Mutating a nanobody against BolA-like protein 3

The target is BolA-like protein 3 from Sauria: GPGRDPEAAAGLVLRCGPWRSFTSRTDGEARVTRVLREKFPRASAIRVVDISGGCGAMYEVHVESEEFREKRMVQQHQMVNQALREEIKNMHGLRIFTSTPKP

The starting nanobody, numbered sequentially along its chain, is: QVQLQESGGGLVQPGSSLRLSCAASGFTFSIYNMHWVRQAPGKGPEWVSSIYAEGDEINYATSVKGRFSISRDNPSKTLYLQMNSLRPEDSAVYYCAAVPSNVYVVGPHGYDYRGQGTQVTVSS

Co-folded model of the target and the binder:
Amino acid sequence: GPGRDPEAAAGLVLRCGPWRSFTSRTDGEARVTRVLREKFPRASAIRVVDISGGCGAMYEVHVESEEFREKRMVQQHQMVNQALREEIKNMHGLRIFTSTPKP
Amino acid sequence: QVQLQESGGGLVQPGSSLRLSCAASGFTFSIYNMHWVRQAPGKGPEWVSSIYAEGDEINYATSVKGRFSISRDNPSKTLYLQMNSLRPEDSAVYYCAAVPSNVYVVGPHGYDYRGQGTQVTVSS
Repeated sequence: GPGRDPEAAAGLVLRCGPWRSFTSRTDGEARVTRVLREKFPRASAIRVVDISGGCGAMYEVHVESEEFREKRMVQQHQMVNQALREEIKNMHGLRIFTSTPKP
Repeated sequence: QVQLQESGGGLVQPGSSLRLSCAASGFTFSIYNMHWVRQAPGKGPEWVSSIYAEGDEINYATSVKGRFSISRDNPSKTLYLQMNSLRPEDSAVYYCAAVPSNVYVVGPHGYDYRGQGTQVTVSS
């Protein structure tokens, strides 16, 4: 389904020669991850994926935090949206997933 | 098969009102967040408004806030956009779009489903 496009997940294949690893995050993914980590310092998991093939145009973000417990889904999504309000200005699209840690 | 079918567009004068409808089928409408996105000739798509599956959160682009009203009727699987005080810059093809309720989409792209659109033209 959407957000699990294998093409987006495979966007780091051999761009600079055979010795380079393509499992590393893009600069944009790292930047968005850092902002989320700063805004959600208690998050148990943060994942950011460039779903535009590495161009920085579209991202999918997953934030897992105890801070979301007992909040409605809309409140959780809005917390992430607000945290990324400056970064969103440079994106064409963003998909936000939120969850609470398992007990 | 999933279908989103927009209707209610037309040619109107500035200051007029129109009500758009989007009839949904082929998926469980009540567990999807719904959006309106528009695209004017020669421009990129622009997000207009969103409403969560339970109807508990509604958002508008700054350009339409106070003039447009989004609503949904889950039993009839229909999304609406009431457009008041229409301006020439509102002229566009209007699309409804859907994503599952556990996903929040920011911007005009990233939706699971999108309809074929309905043309709104505000004469200038």

Nothing here is measured in a lab: every structure and every effect is a computed prediction.

Q: What happens when Y104W puts a larger aromatic ring in the binder's CDR3 loop?

A: The mutation is expected to make little difference, so the starting design remains the running best. Y104 rests against the target's H77, N81 and I96, and its backbone hydrogen-bonds to that of I96. Tryptophan keeps the H77 contact and the backbone bond but gives up the other packing, which suggests that this packing contributes little.

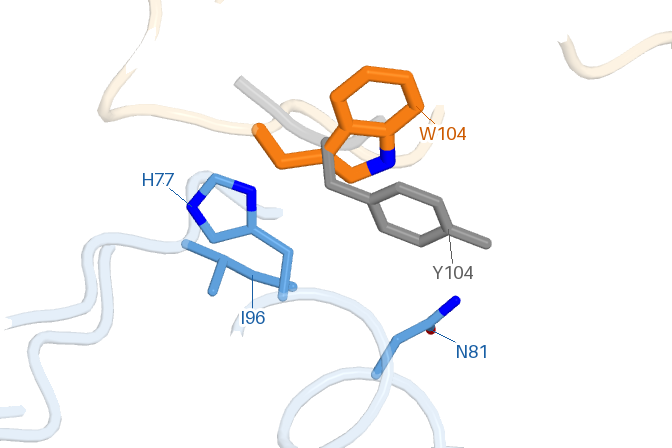
Y104W beside target H77, N81 and I96, with the old side chain in gray, the new one in orange and the target's residues in blue. Throughout, dashed lines are the polar contacts of just the one model drawn; a bond that most other predictions lack is treated as absent in the text.

Q: How does the design fare if E54Q removes a negative charge from CDR2?

A: Predicted binding stays about level, and E54 is kept. Neither the glutamate nor the similarly sized glutamine holds a consistent contact with the target in this pose, so there is probably little to gain or lose.

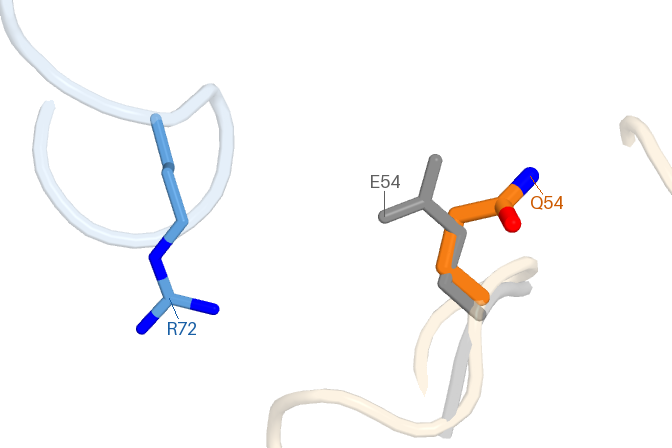
E54Q, shown with target R72.

Q: What about V99W, which trades a small CDR3 side chain for the largest one?

A: It is expected to hurt badly and is dropped. V99 only grazes the target's R95, yet with tryptophan the binder can no longer be placed on the target with confidence. So faint a contact does not explain the loss. The bulky ring may crowd its neighbors or reshape the loop.

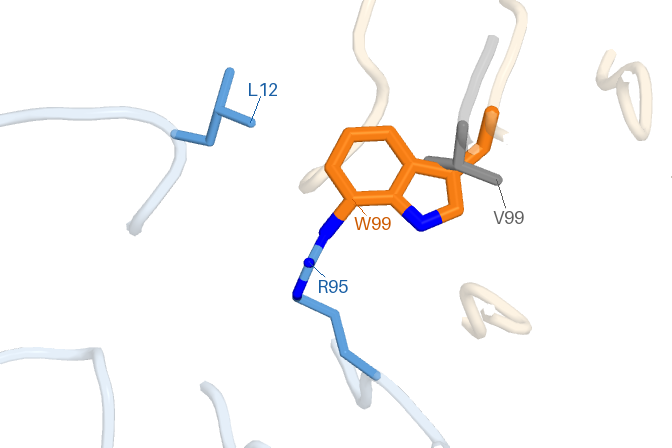
V99W, shown with target L12 and R95.

Q: Suppose Y104N replaces the binder's tyrosine with a small polar amide. What follows?

A: No real change is expected, and the tyrosine stays. Like tryptophan, asparagine loses the packing against target N81 and I96 while retaining the H77 contact and the backbone bond to I96. Two very different side chains give the same result, so the backbone may be doing much of the work here.

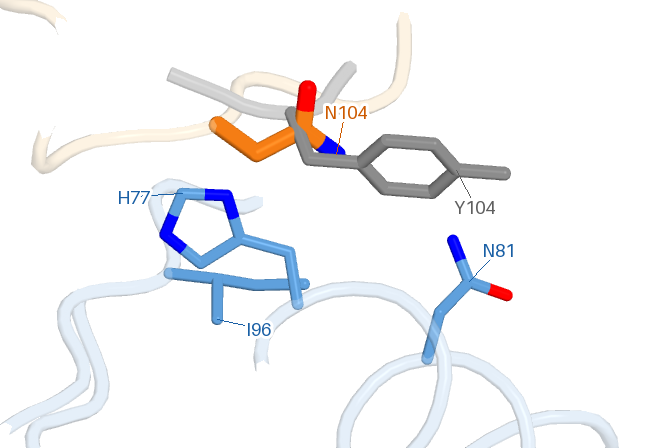
Y104N, shown with target H77, N81 and I96.

Q: Near the end of CDR3, what does D112I do by swapping an acid for a hydrophobic residue?

A: This mutation is expected to hurt a great deal, so the running best keeps D112. The aspartate forms a salt bridge with R95, on a strand of the target. Isoleucine offers that positive charge no partner, a likely reason why this design has no reliable predicted pose.

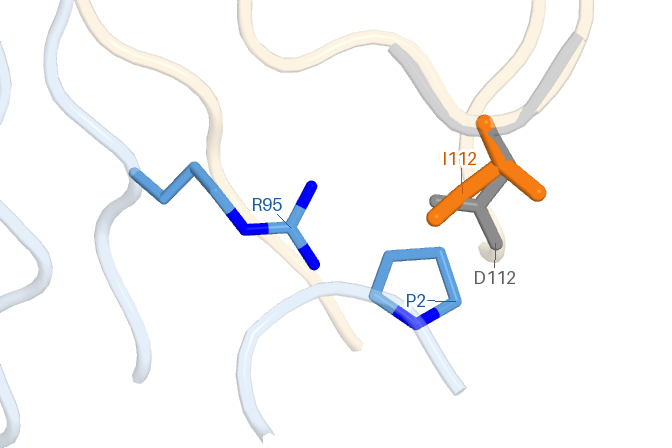
D112I laid onto the earlier design's pose, with target P2 and R95.

Q: One position earlier, Y111F takes the hydroxyl off a binder tyrosine. What is the effect?

A: It is expected to be roughly neutral and is not carried forward. Y111 has no lasting contact with the target, and phenylalanine merely brushes the target's R95. The hydroxyl appears to matter little to the interface.

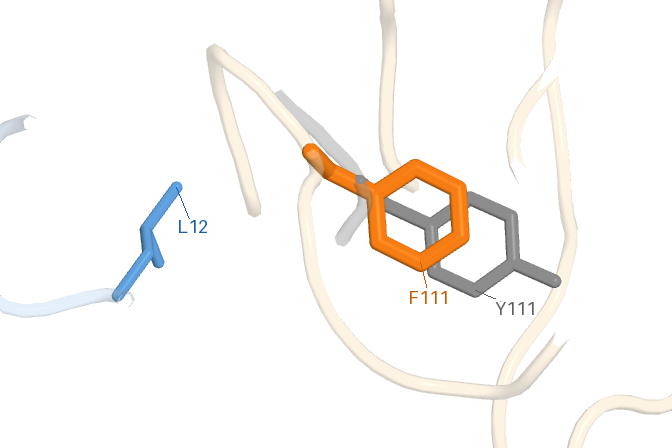
Y111F, shown with target L12.

Q: What if the binder's aspartate becomes an aromatic residue, as in D112F?

A: The swap is expected to hurt severely and is set aside. The partner for target R95 is gone, and no dependable pose emerges. An aromatic ring can in principle stack against arginine, but phenylalanine fails just as isoleucine does. Together they point to the negative charge as the useful feature, although both also add bulk.

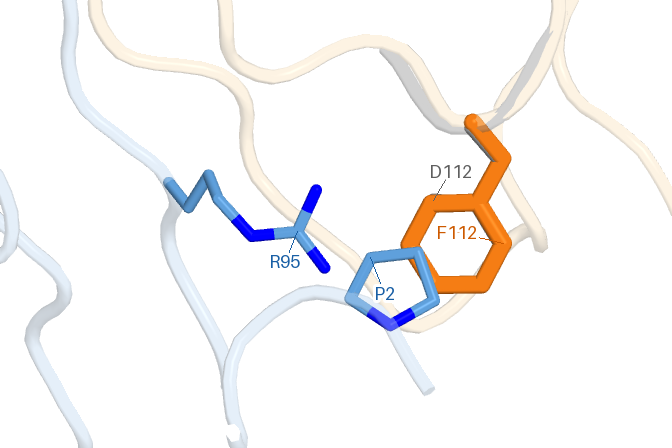
D112F laid onto the earlier design's pose, with target P2 and R95.

Q: How does CDR3 respond to N102Y, a large ring in place of a small amide?

A: This is expected to hurt greatly, and N102 is retained. The asparagine makes only glancing contact with the target's H77, I96 and F97, and with tyrosine the binder's placement becomes uncertain. One plausible reading is that asparagine sits in a space too tight for a ring. Light contact need not mean spare room.

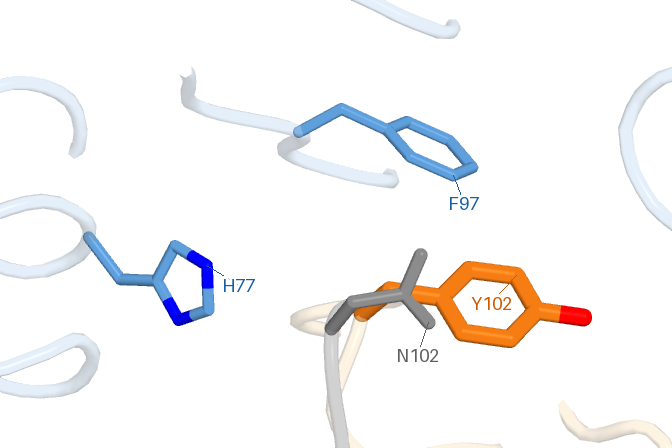
N102Y laid onto the earlier design's pose, with target H77 and F97.

Q: What comes of Y104F, which keeps the binder's ring and removes only its hydroxyl?

A: It is expected neither to help nor to hurt, leaving the running best as it is. Phenylalanine lies against target H77 and I96 and preserves the backbone bond to I96, losing only the N81 contact. All four residues seen at this position share the H77 contact and the backbone bond, which may be why they perform alike.

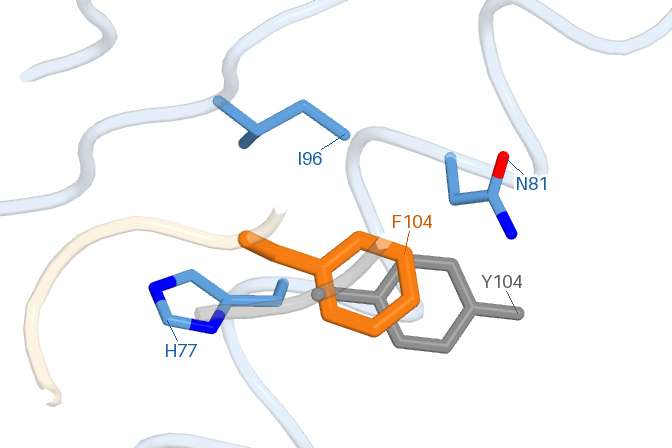
Y104F, shown with target H77, N81 and I96.

Q: Further along CDR3, where does H109T leave the design?

A: About where it was, by prediction, so H109 stays. The histidine sits against the target's M58 on a strand and H92 in a loop. The shorter threonine reaches only M58, which suggests that packing against H92 is dispensable.

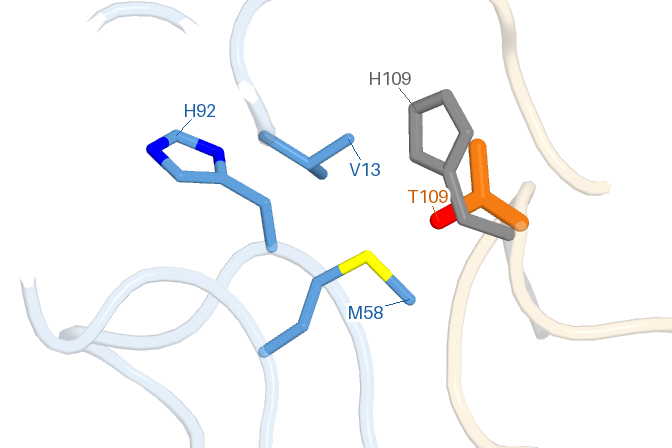
H109T with the old binder laid onto the new pose, alongside target V13, M58 and H92.

Q: What happens when G110Q gives a CDR3 glycine a side chain?

A: The mutation is expected to hurt sharply and is discarded. G110 hydrogen-bonds through its backbone to the target's R95, while the glutamine design yields no trustworthy pose. Glycine allows close approach and backbone angles that other residues find difficult, and either property could be needed to make that bond.

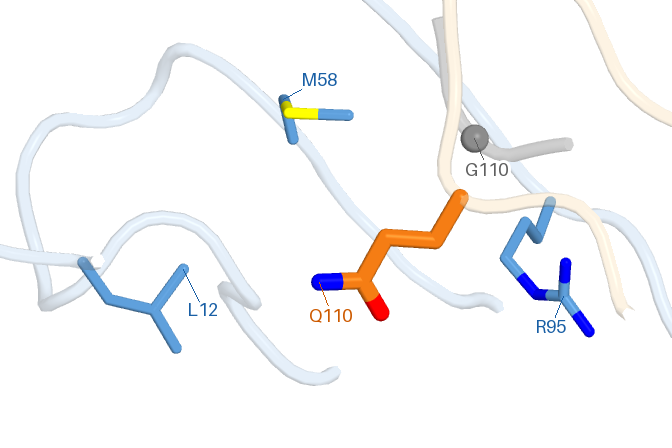
G110Q, shown with target L12, M58 and R95.

Q: In CDR2, what does E57Y do by exchanging an acid for an aromatic ring?

A: It is expected to help, and this design becomes the running best. E57 leans on the target's V74 and hydrogen-bonds to Q78, one turn along the same helix. Tyrosine preserves both interactions and also packs against Q78. The gain probably comes from a broad ring that covers more of the helix while still offering a polar group.

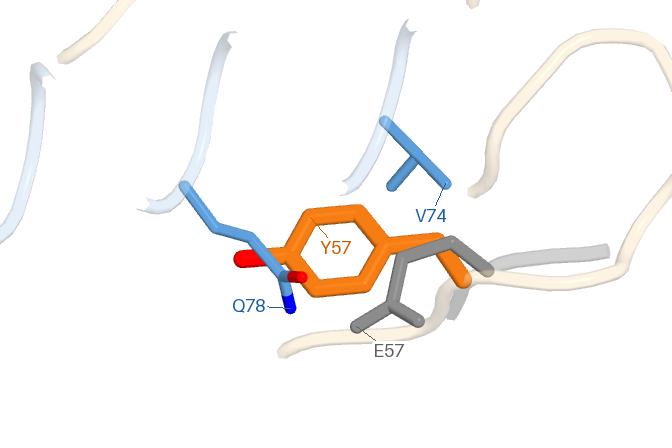
E57Y, shown with target V74 and Q78.

Q: With Y57 in place, how does V105E, a new charge in CDR3, turn out?

A: It is expected to hurt heavily, so valine stays. V105 lightly touches the target's L94 and R95, and the glutamate design cannot be positioned with any certainty. An acid near arginine might look attractive, but this residue lies between binder Y104 and V106, whose backbones bond to target I96 and L94. Valine favors such an extended backbone, and glutamate may unsettle it or bring charge into a sheltered spot.

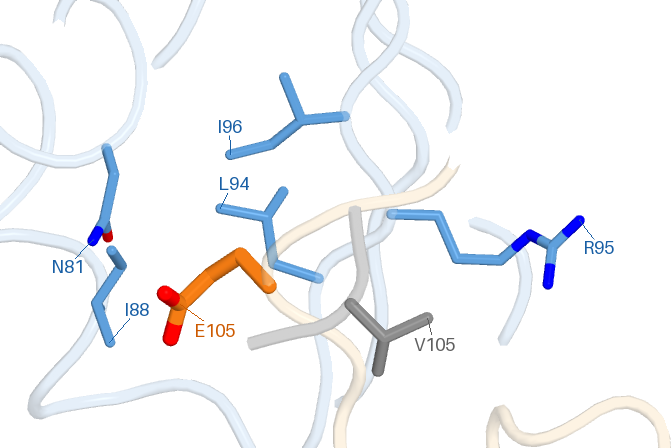
V105E laid onto the earlier design's pose, with target N81, I88, L94, R95 and I96.

Q: What does Y52V do by replacing a CDR2 ring with a short, branched side chain?

A: This mutation is expected to help a great deal, and it joins E57Y in the running best. Y52 packs against the target's V74 and hydrogen-bonds to H77. Valine keeps the V74 contact and loses the hydrogen bond, and the binder shifts on the target. In the new pose, binder Y104 both packs against and hydrogen-bonds to target Q78, while binder H109 gains a backbone-to-backbone bond with target H92. The tyrosine may have been propping the binder away from a better fit, so that giving up one bond allows others to form elsewhere.

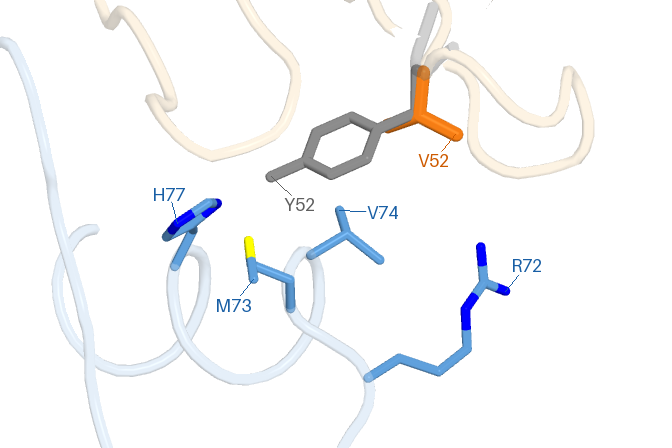
Y52V, shown with target R72, M73, V74 and H77.

Q: In this shifted pose, what is the effect of making a CDR3 histidine hydrophobic with H109L?

A: Little change is expected, and the histidine is kept. Leucine reproduces its packing against target M58 and H92, along with the backbone bond to H92. Taken with the earlier threonine design, this suggests that the histidine ring itself is not essential.

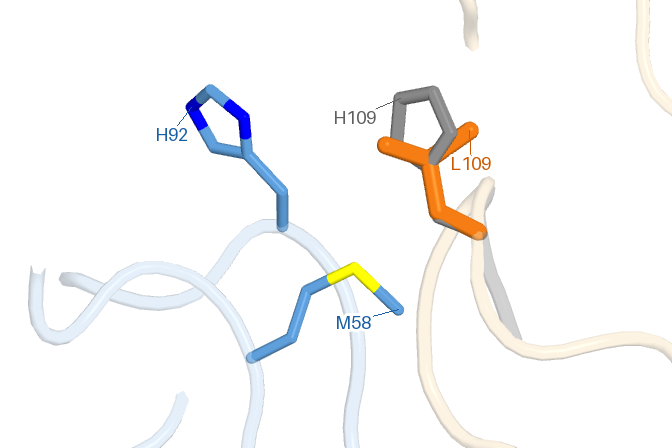
H109L, shown with target M58 and H92.

Q: How does the design do when N59S shortens a polar side chain in CDR2?

A: It is expected to do about as well as before, and the mutation is not adopted. N59 just skims the target's Q78, and serine makes no consistent contact. That slight touch seems to contribute little.

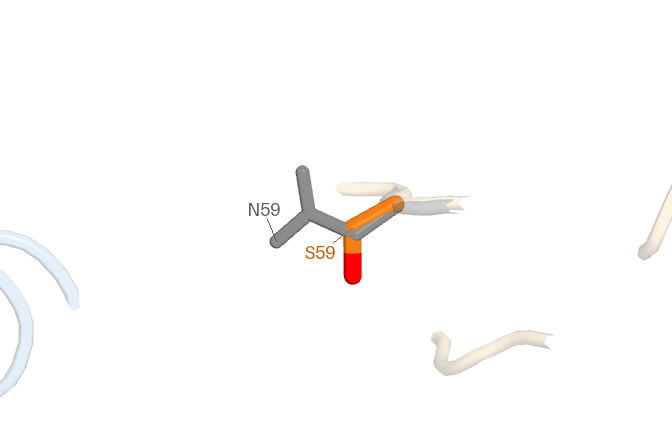
N59S, with the old binder laid onto the new pose and no target residue near enough to draw.

The best design overall carries Y52V and E57Y, and it is predicted to bind far better than the start, with a confidently modelled interface. Its sequence is: QVQLQESGGGLVQPGSSLRLSCAASGFTFSIYNMHWVRQAPGKGPEWVSSIVAEGDYINYATSVKGRFSISRDNPSKTLYLQMNSLRPEDSAVYYCAAVPSNVYVVGPHGYDYRGQGTQVTVSS

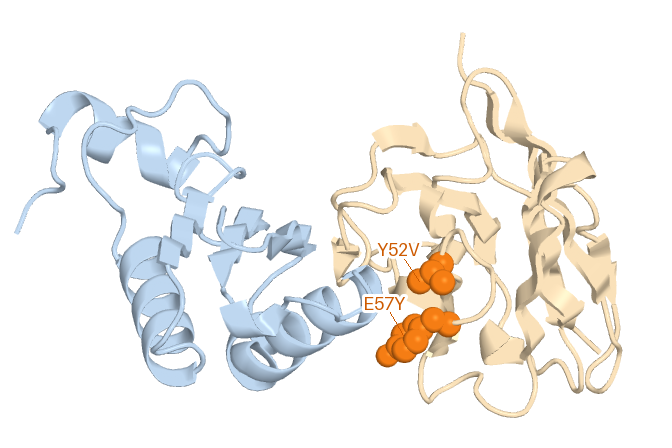
The whole final complex, with the target in pale blue, the binder in pale orange and the side chains changed by Y52V and E57Y as orange spheres.

What, then, does this target want from a binder? At the target helix bearing V74 and Q78, the predictions favor a compact hydrophobic residue at binder position 52 and a tyrosine at 57. Both pack against V74, and Y57 also covers Q78, although in the final pose the hydrogen bond to Q78 comes from binder Y104. Nearby, the binder's acidic E54 and D56 form salt bridges with target R72. The charge on E54 is dispensable in the starting pose and untested in the final one.

Along the target's strands, the predictions favor a CDR3 that bonds through its backbone, with binder Y104, V106, H109 and G110 engaging target I96, L94, H92 and R95, respectively. Binder V103 adds packing against target R95 and F97, and V106 against target I88 and L94, though neither valine is varied here. Positions 104 and 109 accept quite different side chains, whereas glycine at 110 and an aspartate at 112, paired with target R95, are strongly preferred over the alternatives tried.

The predictions argue against hydrophobic replacements for the binder's D112, large rings at V99 or N102, a long side chain at G110 and an acid at V105. Several of these residues hardly touch the target, yet they may maintain the shape that lets the rest of the loop fit.